# Designing a nanobody against a thioredoxin-like protein

The target is a thiol-disulfide isomerase or thioredoxin from Alicyclobacillaceae. The site of interest centres on its Trp-Cys-Pro-Asp-Cys motif and neighbouring loops.

Target sequence: MELTTLTQFEEAIASGHVIVEVYANWCPDCRRIEGDMPKWAEEFASQFQLYRINRDEVPEVAERYEVLGIPTFLVFENGELKNRLLSRDAKSAQQVHQFLVAAYA

Starting nanobody: QVQLQESGGGLVQAGGSLRLSCAASGTISSSDLIGWYRQAPGKQREWVAGIFLNGETYYADFVKGRFTISRDNAKNTVFLQMNSLKPEDTAVYYCNRYSQDDDVPPVPWGKGTQVTVSS

Modelled complex:
Amino acid sequence: MELTTLTQFEEAIASGHVIVEVYANWCPDCRRIEGDMPKWAEEFASQFQLYRINRDEVPEVAERYEVLGIPTFLVFENGELKNRLLSRDAKSAQQVHQFLVAAYA
Amino acid sequence: QVQLQESGGGLVQAGGSLRLSCAASGTISSSDLIGWYRQAPGKQREWVAGIFLNGETYYADFVKGRFTISRDNAKNTVFLQMNSLKPEDTAVYYCNRYSQDDDVPPVPWGKGTQVTVSS
Repeated sequence: MELTTLTQFEEAIASGHVIVEVYANWCPDCRRIEGDMPKWAEEFASQFQLYRINRDEVPEVAERYEVLGIPTFLVFENGELKNRLLSRDAKSAQQVHQFLVAAYA
Repeated sequence: QVQLQESGGGLVQAGGSLRLSCAASGTISSSDLIGWYRQAPGKQREWVAGIFLNGETYYADFVKGRFTISRDNAKNTVFLQMNSLKPEDTAVYYCNRYSQDDDVPPVPWGKGTQVTVSS
């Protein structure tokens, strides 16, 4: 699920359990997991909503949350940032999936 | 520590060309994108194009083949060749380095180089 504006981002994270991937089109590691993102969104739909946002299209998000490396996964609960997965720990689909499994456990 | 310096801006008529330069000092790694960004008055800064050390290039959709990013390894310099310029390309152009790695500190934005395209 793609977020394309700051307003959409703010609305998406406002309530419940939400995880947002911060990515860019030029990012090889982001492209490596791109095909898995919709599958994971469906797999975890009962636990959280999974979105992605392009840092070059909506730069305010990376600035606000001090996102340096990509991809970075930001974990929200009712609008509050609770955790994140840094890009150094998001180099494979297995690493990301393990994080998603554990995100609200 | 990476330092970047933009140059090459100027005033040009619509349909004309300019070549911008981004001279880097310090070490650029294989995970680093050297990118061009632009900001018109009253608008947000937007990404234009980027190039990795291995020469792989990426462009924003609005470029539509009009701009070409390249690098000169001997000079540690990245170029943006801008052809078929339009008045809407008028902006201050900045270069910056972004990394996929979390441990790489951001490079502060420079002064940029002004590009003005007259009709």

Nanobody numbering is sequential along the chain, and replacements are always in the binder. All structures and outcomes are computed, not measured, with each effect inferred by comparing predicted interfaces.

## 1. Ser99→Ile and Gln100→Ile

Two polar CDR3 residues become hydrophobic. The starting design has no reliable modelled position on the target, so their contacts are unknown.

The pair weakens predicted affinity and is dropped. This candidate cannot be placed reliably either, leaving no structural explanation.

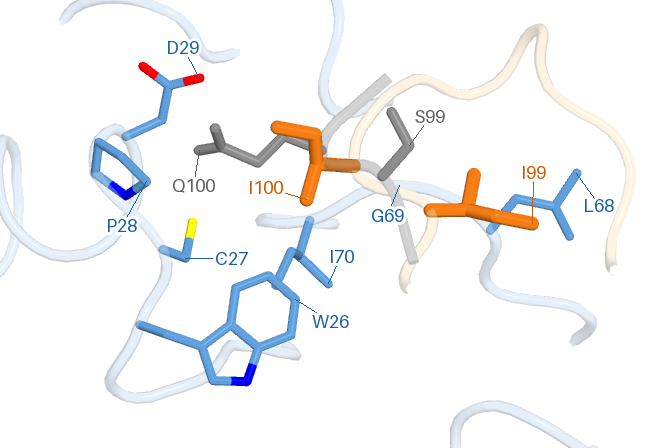
Ser99→Ile and Gln100→Ile with target Trp26 to Asp29 and Leu68 to Ile70, showing old side chains in gray, new in orange and target residues in blue. The close-ups each come from a single predicted structure, whose polar contacts are dashed; only those that persist from model to model count as bonds in the text.

## 2. Leu53→Arg

A CDR2 leucine, its contacts likewise unknown, becomes positively charged.

The candidate is predicted to bind about as tightly as the starting design, which stays. Arg53 finds no consistent partner on the target, which may be why its charge matters little.

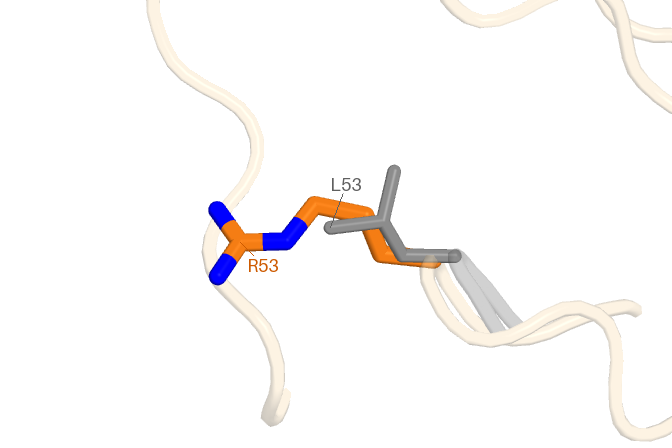
Leu53→Arg, with no target residue near enough to draw.

## 3. Tyr58→Asp and Asp102→Phe

CDR2 trades a ring for an acid, and CDR3 does the reverse. Neither original residue has established contacts.

Predicted affinity decreases, and both replacements are discarded. The binder's placement remains uncertain, so contacts cannot explain the loss.

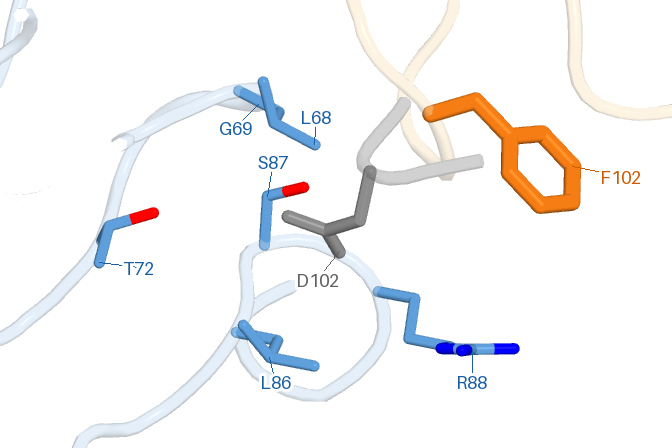
Asp102→Phe with target Leu68, Gly69, Thr72 and Leu86 to Arg88.

## 4. Glu56→Asp

This CDR2 replacement keeps the negative charge but shortens the side chain by a methylene. What Glu56 touches is unknown.

It strengthens modelled binding, and the candidate becomes the best design so far. Binder Asp56 makes no lasting contact with the target, so any benefit is probably indirect, perhaps through the shape of its loop.

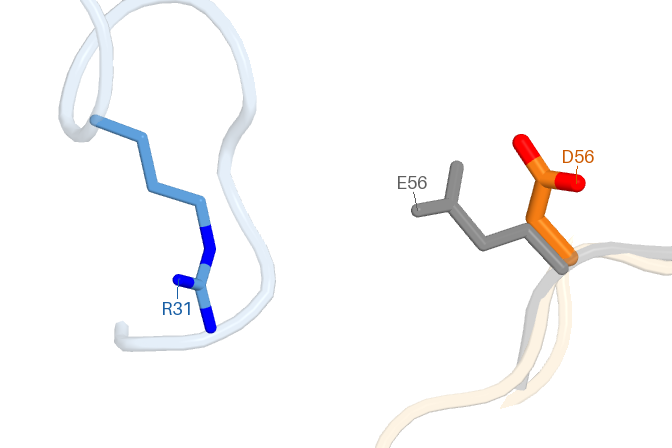
Glu56→Asp with target Arg31.

## 5. Ser31→Arg and Leu33→Val

Both positions are in CDR1. Ser31 has no regular partner, while Leu33 rests against target Trp26.

The pair is predicted to enhance affinity greatly, and both are carried forward. Binder Arg31 forms a salt bridge with target Asp29, despite the like charge of target Lys91 nearby, and Val33 still meets Trp26. Binder Trp47 and Gln100 gain contact with target Asn25 and Asp29, respectively, while binder Asp102 and Asp103 lose their interactions with target Arg88. The new salt bridge is a plausible cause, but this candidate cannot separate the two replacements.

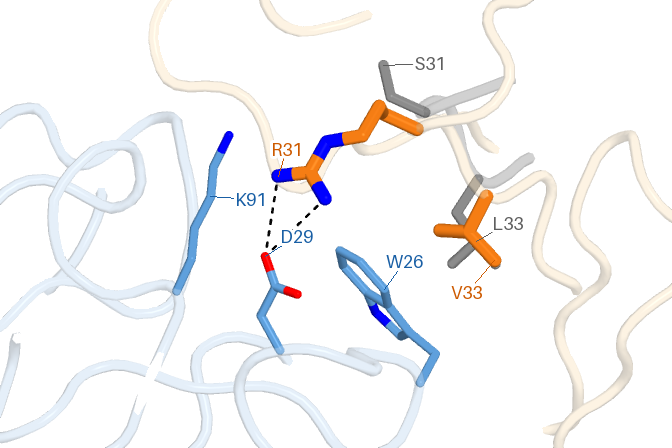
Ser31→Arg and Leu33→Val with target Trp26, Asp29 and Lys91.

## 6. Ser99→Ala and Asp101→Thr

In CDR3, Ser99 grazes target Trp26 and Leu68 to Ile70, while Asp101 lightly touches target Leu68, Gly69 and Ser87.

The computed effect is strongly affinity-reducing, and neither is kept. The binder no longer docks in a dependable way. Such faint contacts hardly explain this, though either residue might help shape CDR3.

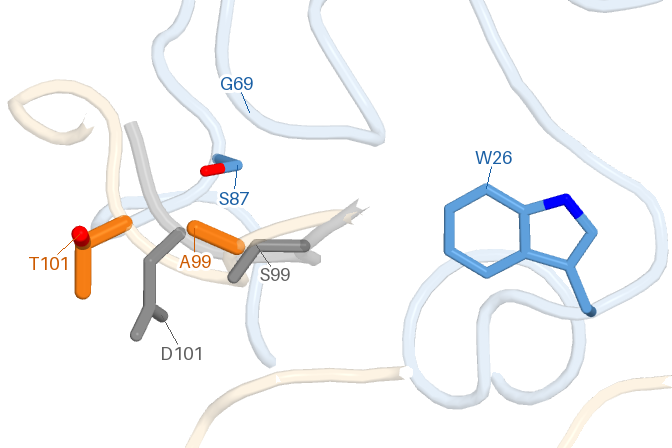
Ser99→Ala and Asp101→Thr with target Trp26, Gly69 and Ser87.

## 7. Tyr98→Asp and Gln100→Phe

In CDR3, Tyr98 lies against target Trp26 and Arg55. Gln100 fits against target Cys27, Pro28 and Asp29, hydrogen-bonds to the Asp29 backbone, and uses its own backbone to bond with target Ile70 and Ser87.

Predicted affinity falls sharply, so the pair is rejected. Asp98 still touches Trp26 and gains a salt bridge with Arg55, but sits near the like charge of target Asp56. Phe100 contacts Trp26, Pro28 and Ile70 and keeps the Ile70 and Ser87 bonds, but loses the one to Asp29. Binder Tyr37 also lets go of target Asp56, while binder Gln44 bonds to target Glu60. Repulsion and lost hydrogen bonds may outweigh the gains.

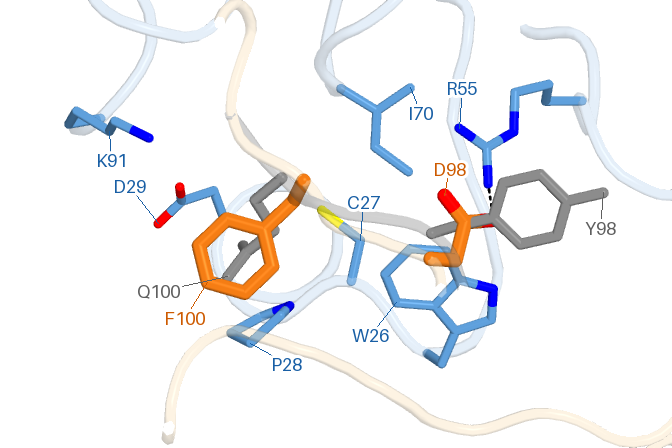
Tyr98→Asp and Gln100→Phe with target Trp26 to Asp29, Arg55 and Ile70.

## 8. Arg31→Ser and Thr57→Ala

Binder Arg31 pairs with target Asp29, whereas Thr57 in CDR2 has no persistent contact.

This candidate is expected to bind far more loosely and is set aside. Neither new residue engages the target steadily. The missing salt bridge is the likelier cause, although two positions change.

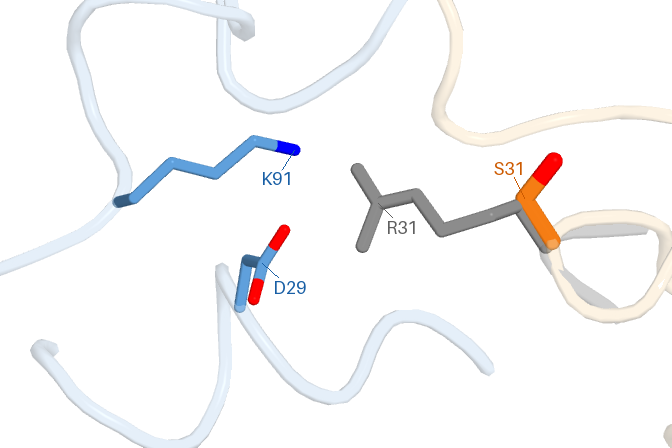
Arg31→Ser with target Asp29 and Lys91.

## 9. Arg31→Tyr and Asp101→Glu

The arginine bridging to target Asp29 becomes aromatic, and the acid skimming target Leu68, Gly69 and Ser87 grows longer.

Predicted affinity is far below that of the best design so far, which stands. The model finds no trustworthy placement. Tyrosine cannot supply a positive charge for Asp29, but Glu101 may also contribute.

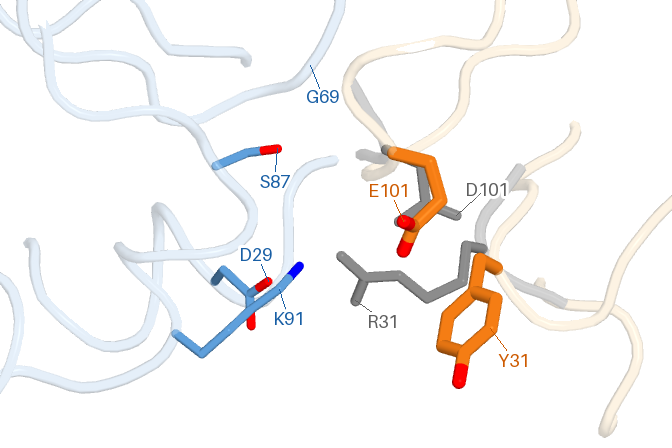
Arg31→Tyr and Asp101→Glu with target Asp29, Gly69, Ser87 and Lys91.

## 10. Arg31→Pro and Tyr58→Arg

Binder Arg31 again starts paired with target Asp29. Tyr58, in CDR2, leans on target Trp26 and target Arg31.

Together the replacements greatly weaken modelled binding and are dropped. Pro31 has no stable contact, Arg58 only brushes target Asn25, and binder Trp47 loses touch with target Asp56. Proline removes the charge and may also constrain CDR1, though the loss could come from either position.

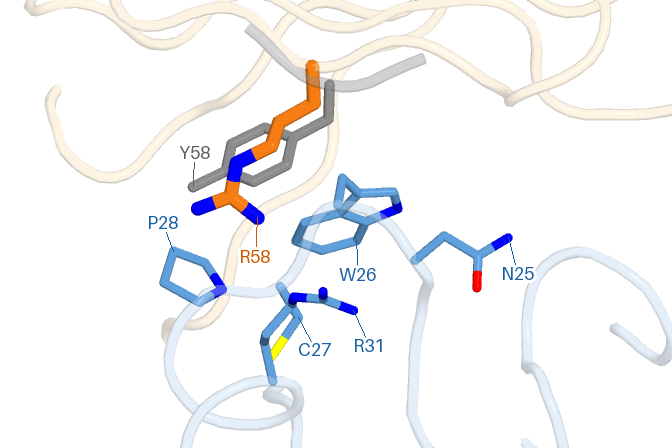
Tyr58→Arg with target Asn25 to Pro28 and Arg31.

## 11. Arg31→Ser

Here the binder's partner for target Asp29 is replaced on its own.

The replacement is predicted to be strongly affinity-reducing, so arginine stays. Ser31 holds no consistent contact, and binder Gln100 no longer rests against Asp29. This isolates the value of arginine: its reach and charge probably anchor this edge of the interface, consistent with the serine, tyrosine and proline candidates above.

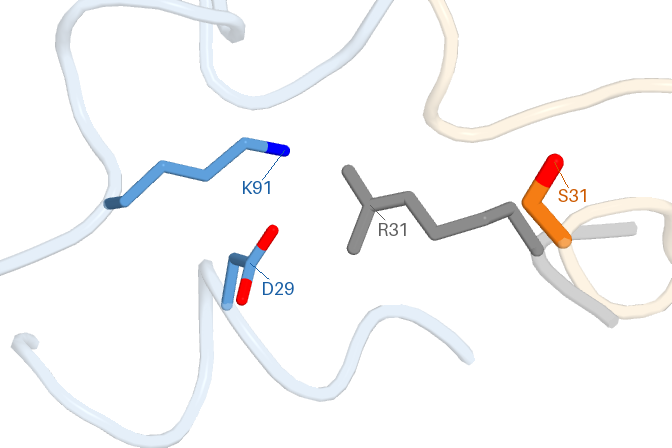
Arg31→Ser with target Asp29 and Lys91.

## 12. Val33→Met and Thr57→Ala

Val33 in CDR1 sits against target Trp26, and Thr57 in CDR2 has no regular partner.

The pair brings a large predicted gain in affinity, giving a new best design so far. Met33 also contacts Trp26, while Ala57 stays uninvolved. A longer, flexible, sulfur-containing side chain may fit the indole ring better, but the contact partners are unchanged, and an indirect effect of Ala57 remains possible.

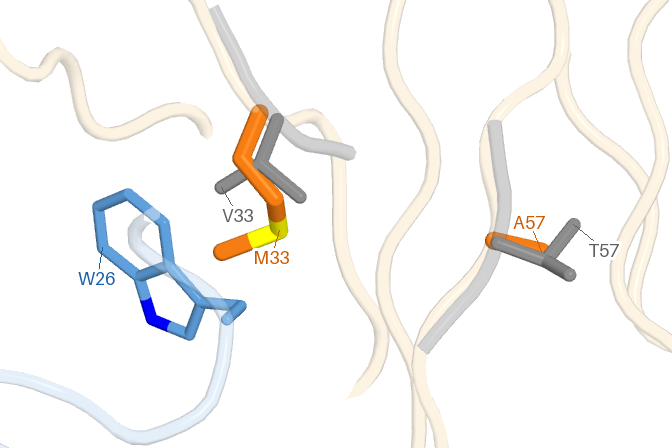
Val33→Met and Thr57→Ala with target Trp26.

## 13. Tyr58→Gln and Val104→Pro

Tyr58 touches target Trp26 and target Arg31, while Val104 in CDR3 just reaches target Leu68.

The pair markedly weakens predicted affinity and is not kept. Gln58 retains only Trp26, and Pro104 has no dependable contact. Binder Asp102 leaves target Leu86 and hydrogen-bonds to the backbone of target Gly69. This shift suggests that proline reshapes CDR3, though losing the tyrosine may also matter.

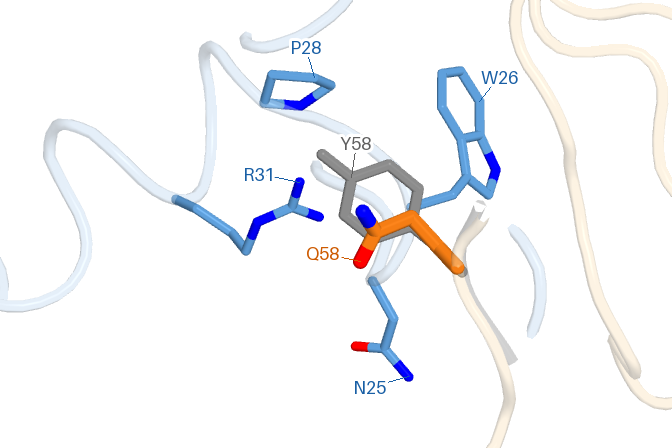
Tyr58→Gln with target Asn25, Trp26, Pro28 and Arg31.

## 14. Phe52→Leu

Phe52 in CDR2 lies against target Trp26 and Pro28.

The candidate is predicted to bind more loosely, so phenylalanine remains. Leu52 keeps Trp26 but loses Pro28. Binder Tyr37 loses its hydrogen bond to target Asp56, and binder Trp47 and Asp102 part from target Trp26 and Leu86, respectively. New contacts from binder Gln44 to target Glu60 and binder Tyr58 to target Asn25 apparently do not compensate. A broad ring probably spans tryptophan and proline better than leucine can.

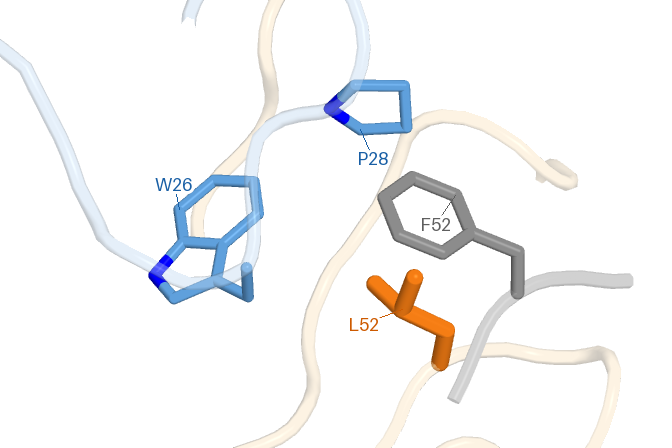
Phe52→Leu with target Trp26 and Pro28.

## 15. Met33→Thr and Asp101→Glu

Met33 contacts target Trp26, and Asp101 lightly meets target Leu68, Gly69 and Ser87.

Computed affinity decreases, and both are discarded. Thr33 still touches Trp26, Glu101 forms a backbone-to-backbone hydrogen bond with Gly69, and binder Tyr58 gains target Pro28. The contacts do not explain the decline. Short, polar threonine may suit the indole less well, but Glu101 is not tested alone.

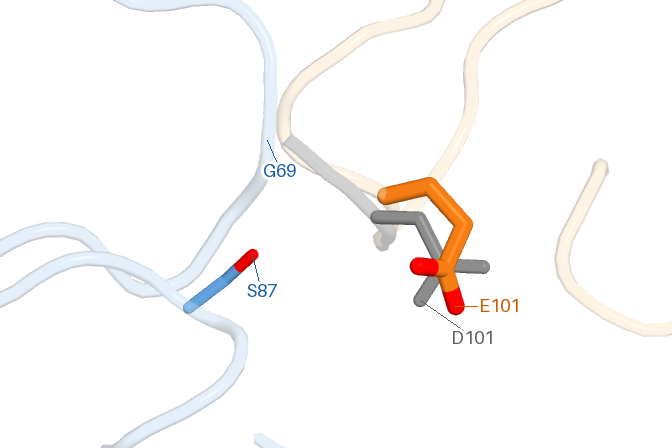
Asp101→Glu with target Gly69 and Ser87.

## 16. Tyr58→Arg

The CDR2 ring resting on target Trp26 and target Arg31 gives way to a positive side chain.

Modelled binding is essentially unchanged, and tyrosine is retained. Arg58 keeps contact with Trp26, perhaps enough to offset the like charge of target Arg31 nearby. This tolerance points toward Pro31 as the problem in candidate 10, although the surrounding sequence differs.

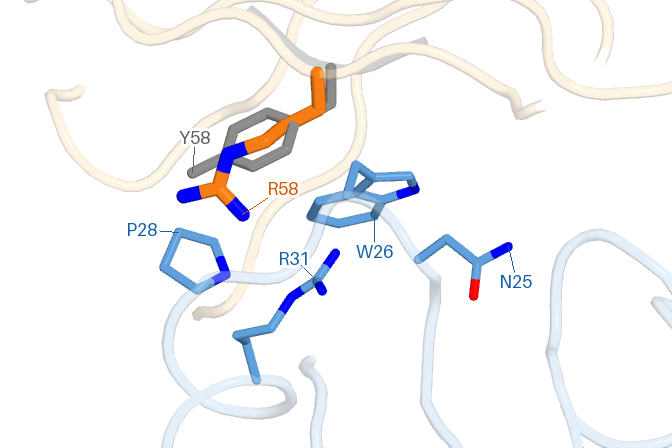
Tyr58→Arg with target Asn25, Trp26, Pro28 and Arg31.

## The final design

Candidate 12 is the best overall, carrying Ser31→Arg, Leu33→Met, Glu56→Asp and Thr57→Ala relative to the start. It has a confidently modelled interface and far stronger predicted binding.

Final sequence: QVQLQESGGGLVQAGGSLRLSCAASGTISSRDMIGWYRQAPGKQREWVAGIFLNGDAYYADFVKGRFTISRDNAKNTVFLQMNSLKPEDTAVYYCNRYSQDDDVPPVPWGKGTQVTVSS

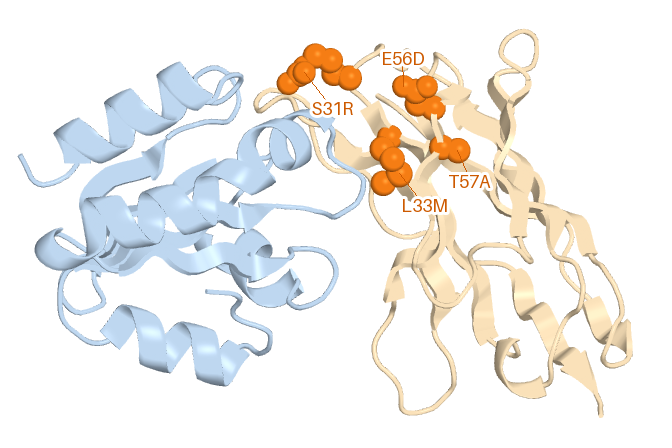
The whole final complex, with the target pale blue, the binder pale orange and side chains that differ from the start as orange spheres.

## What this target wants from a binder

The predictions favor surrounding target Trp26 with large hydrophobic or aromatic side chains, here Met33, Trp47, Phe52, Tyr58 and Tyr98. Position 52 does better with a ring that also reaches target Pro28, whereas position 58 tolerates arginine. Beside this cluster, they favor a long, positive side chain at binder position 31 to pair with target Asp29.

Polar contacts complete the modelled interface. Framework Tyr37 hydrogen-bonds to target Asp56, Gln100 bonds to target Asp29, Ile70 and Ser87, and Asp102 bonds to target Ser87 and forms a salt bridge with target Arg88. Their individual contributions are not isolated. Away from direct contact, aspartate is favored over glutamate at binder position 56.

The predictions argue most clearly against removing the charge at binder position 31 or the ring at 52. They also suggest caution with an acid near target Asp56 and with CDR3 replacements, even at lightly touching positions, although that evidence comes entirely from paired changes.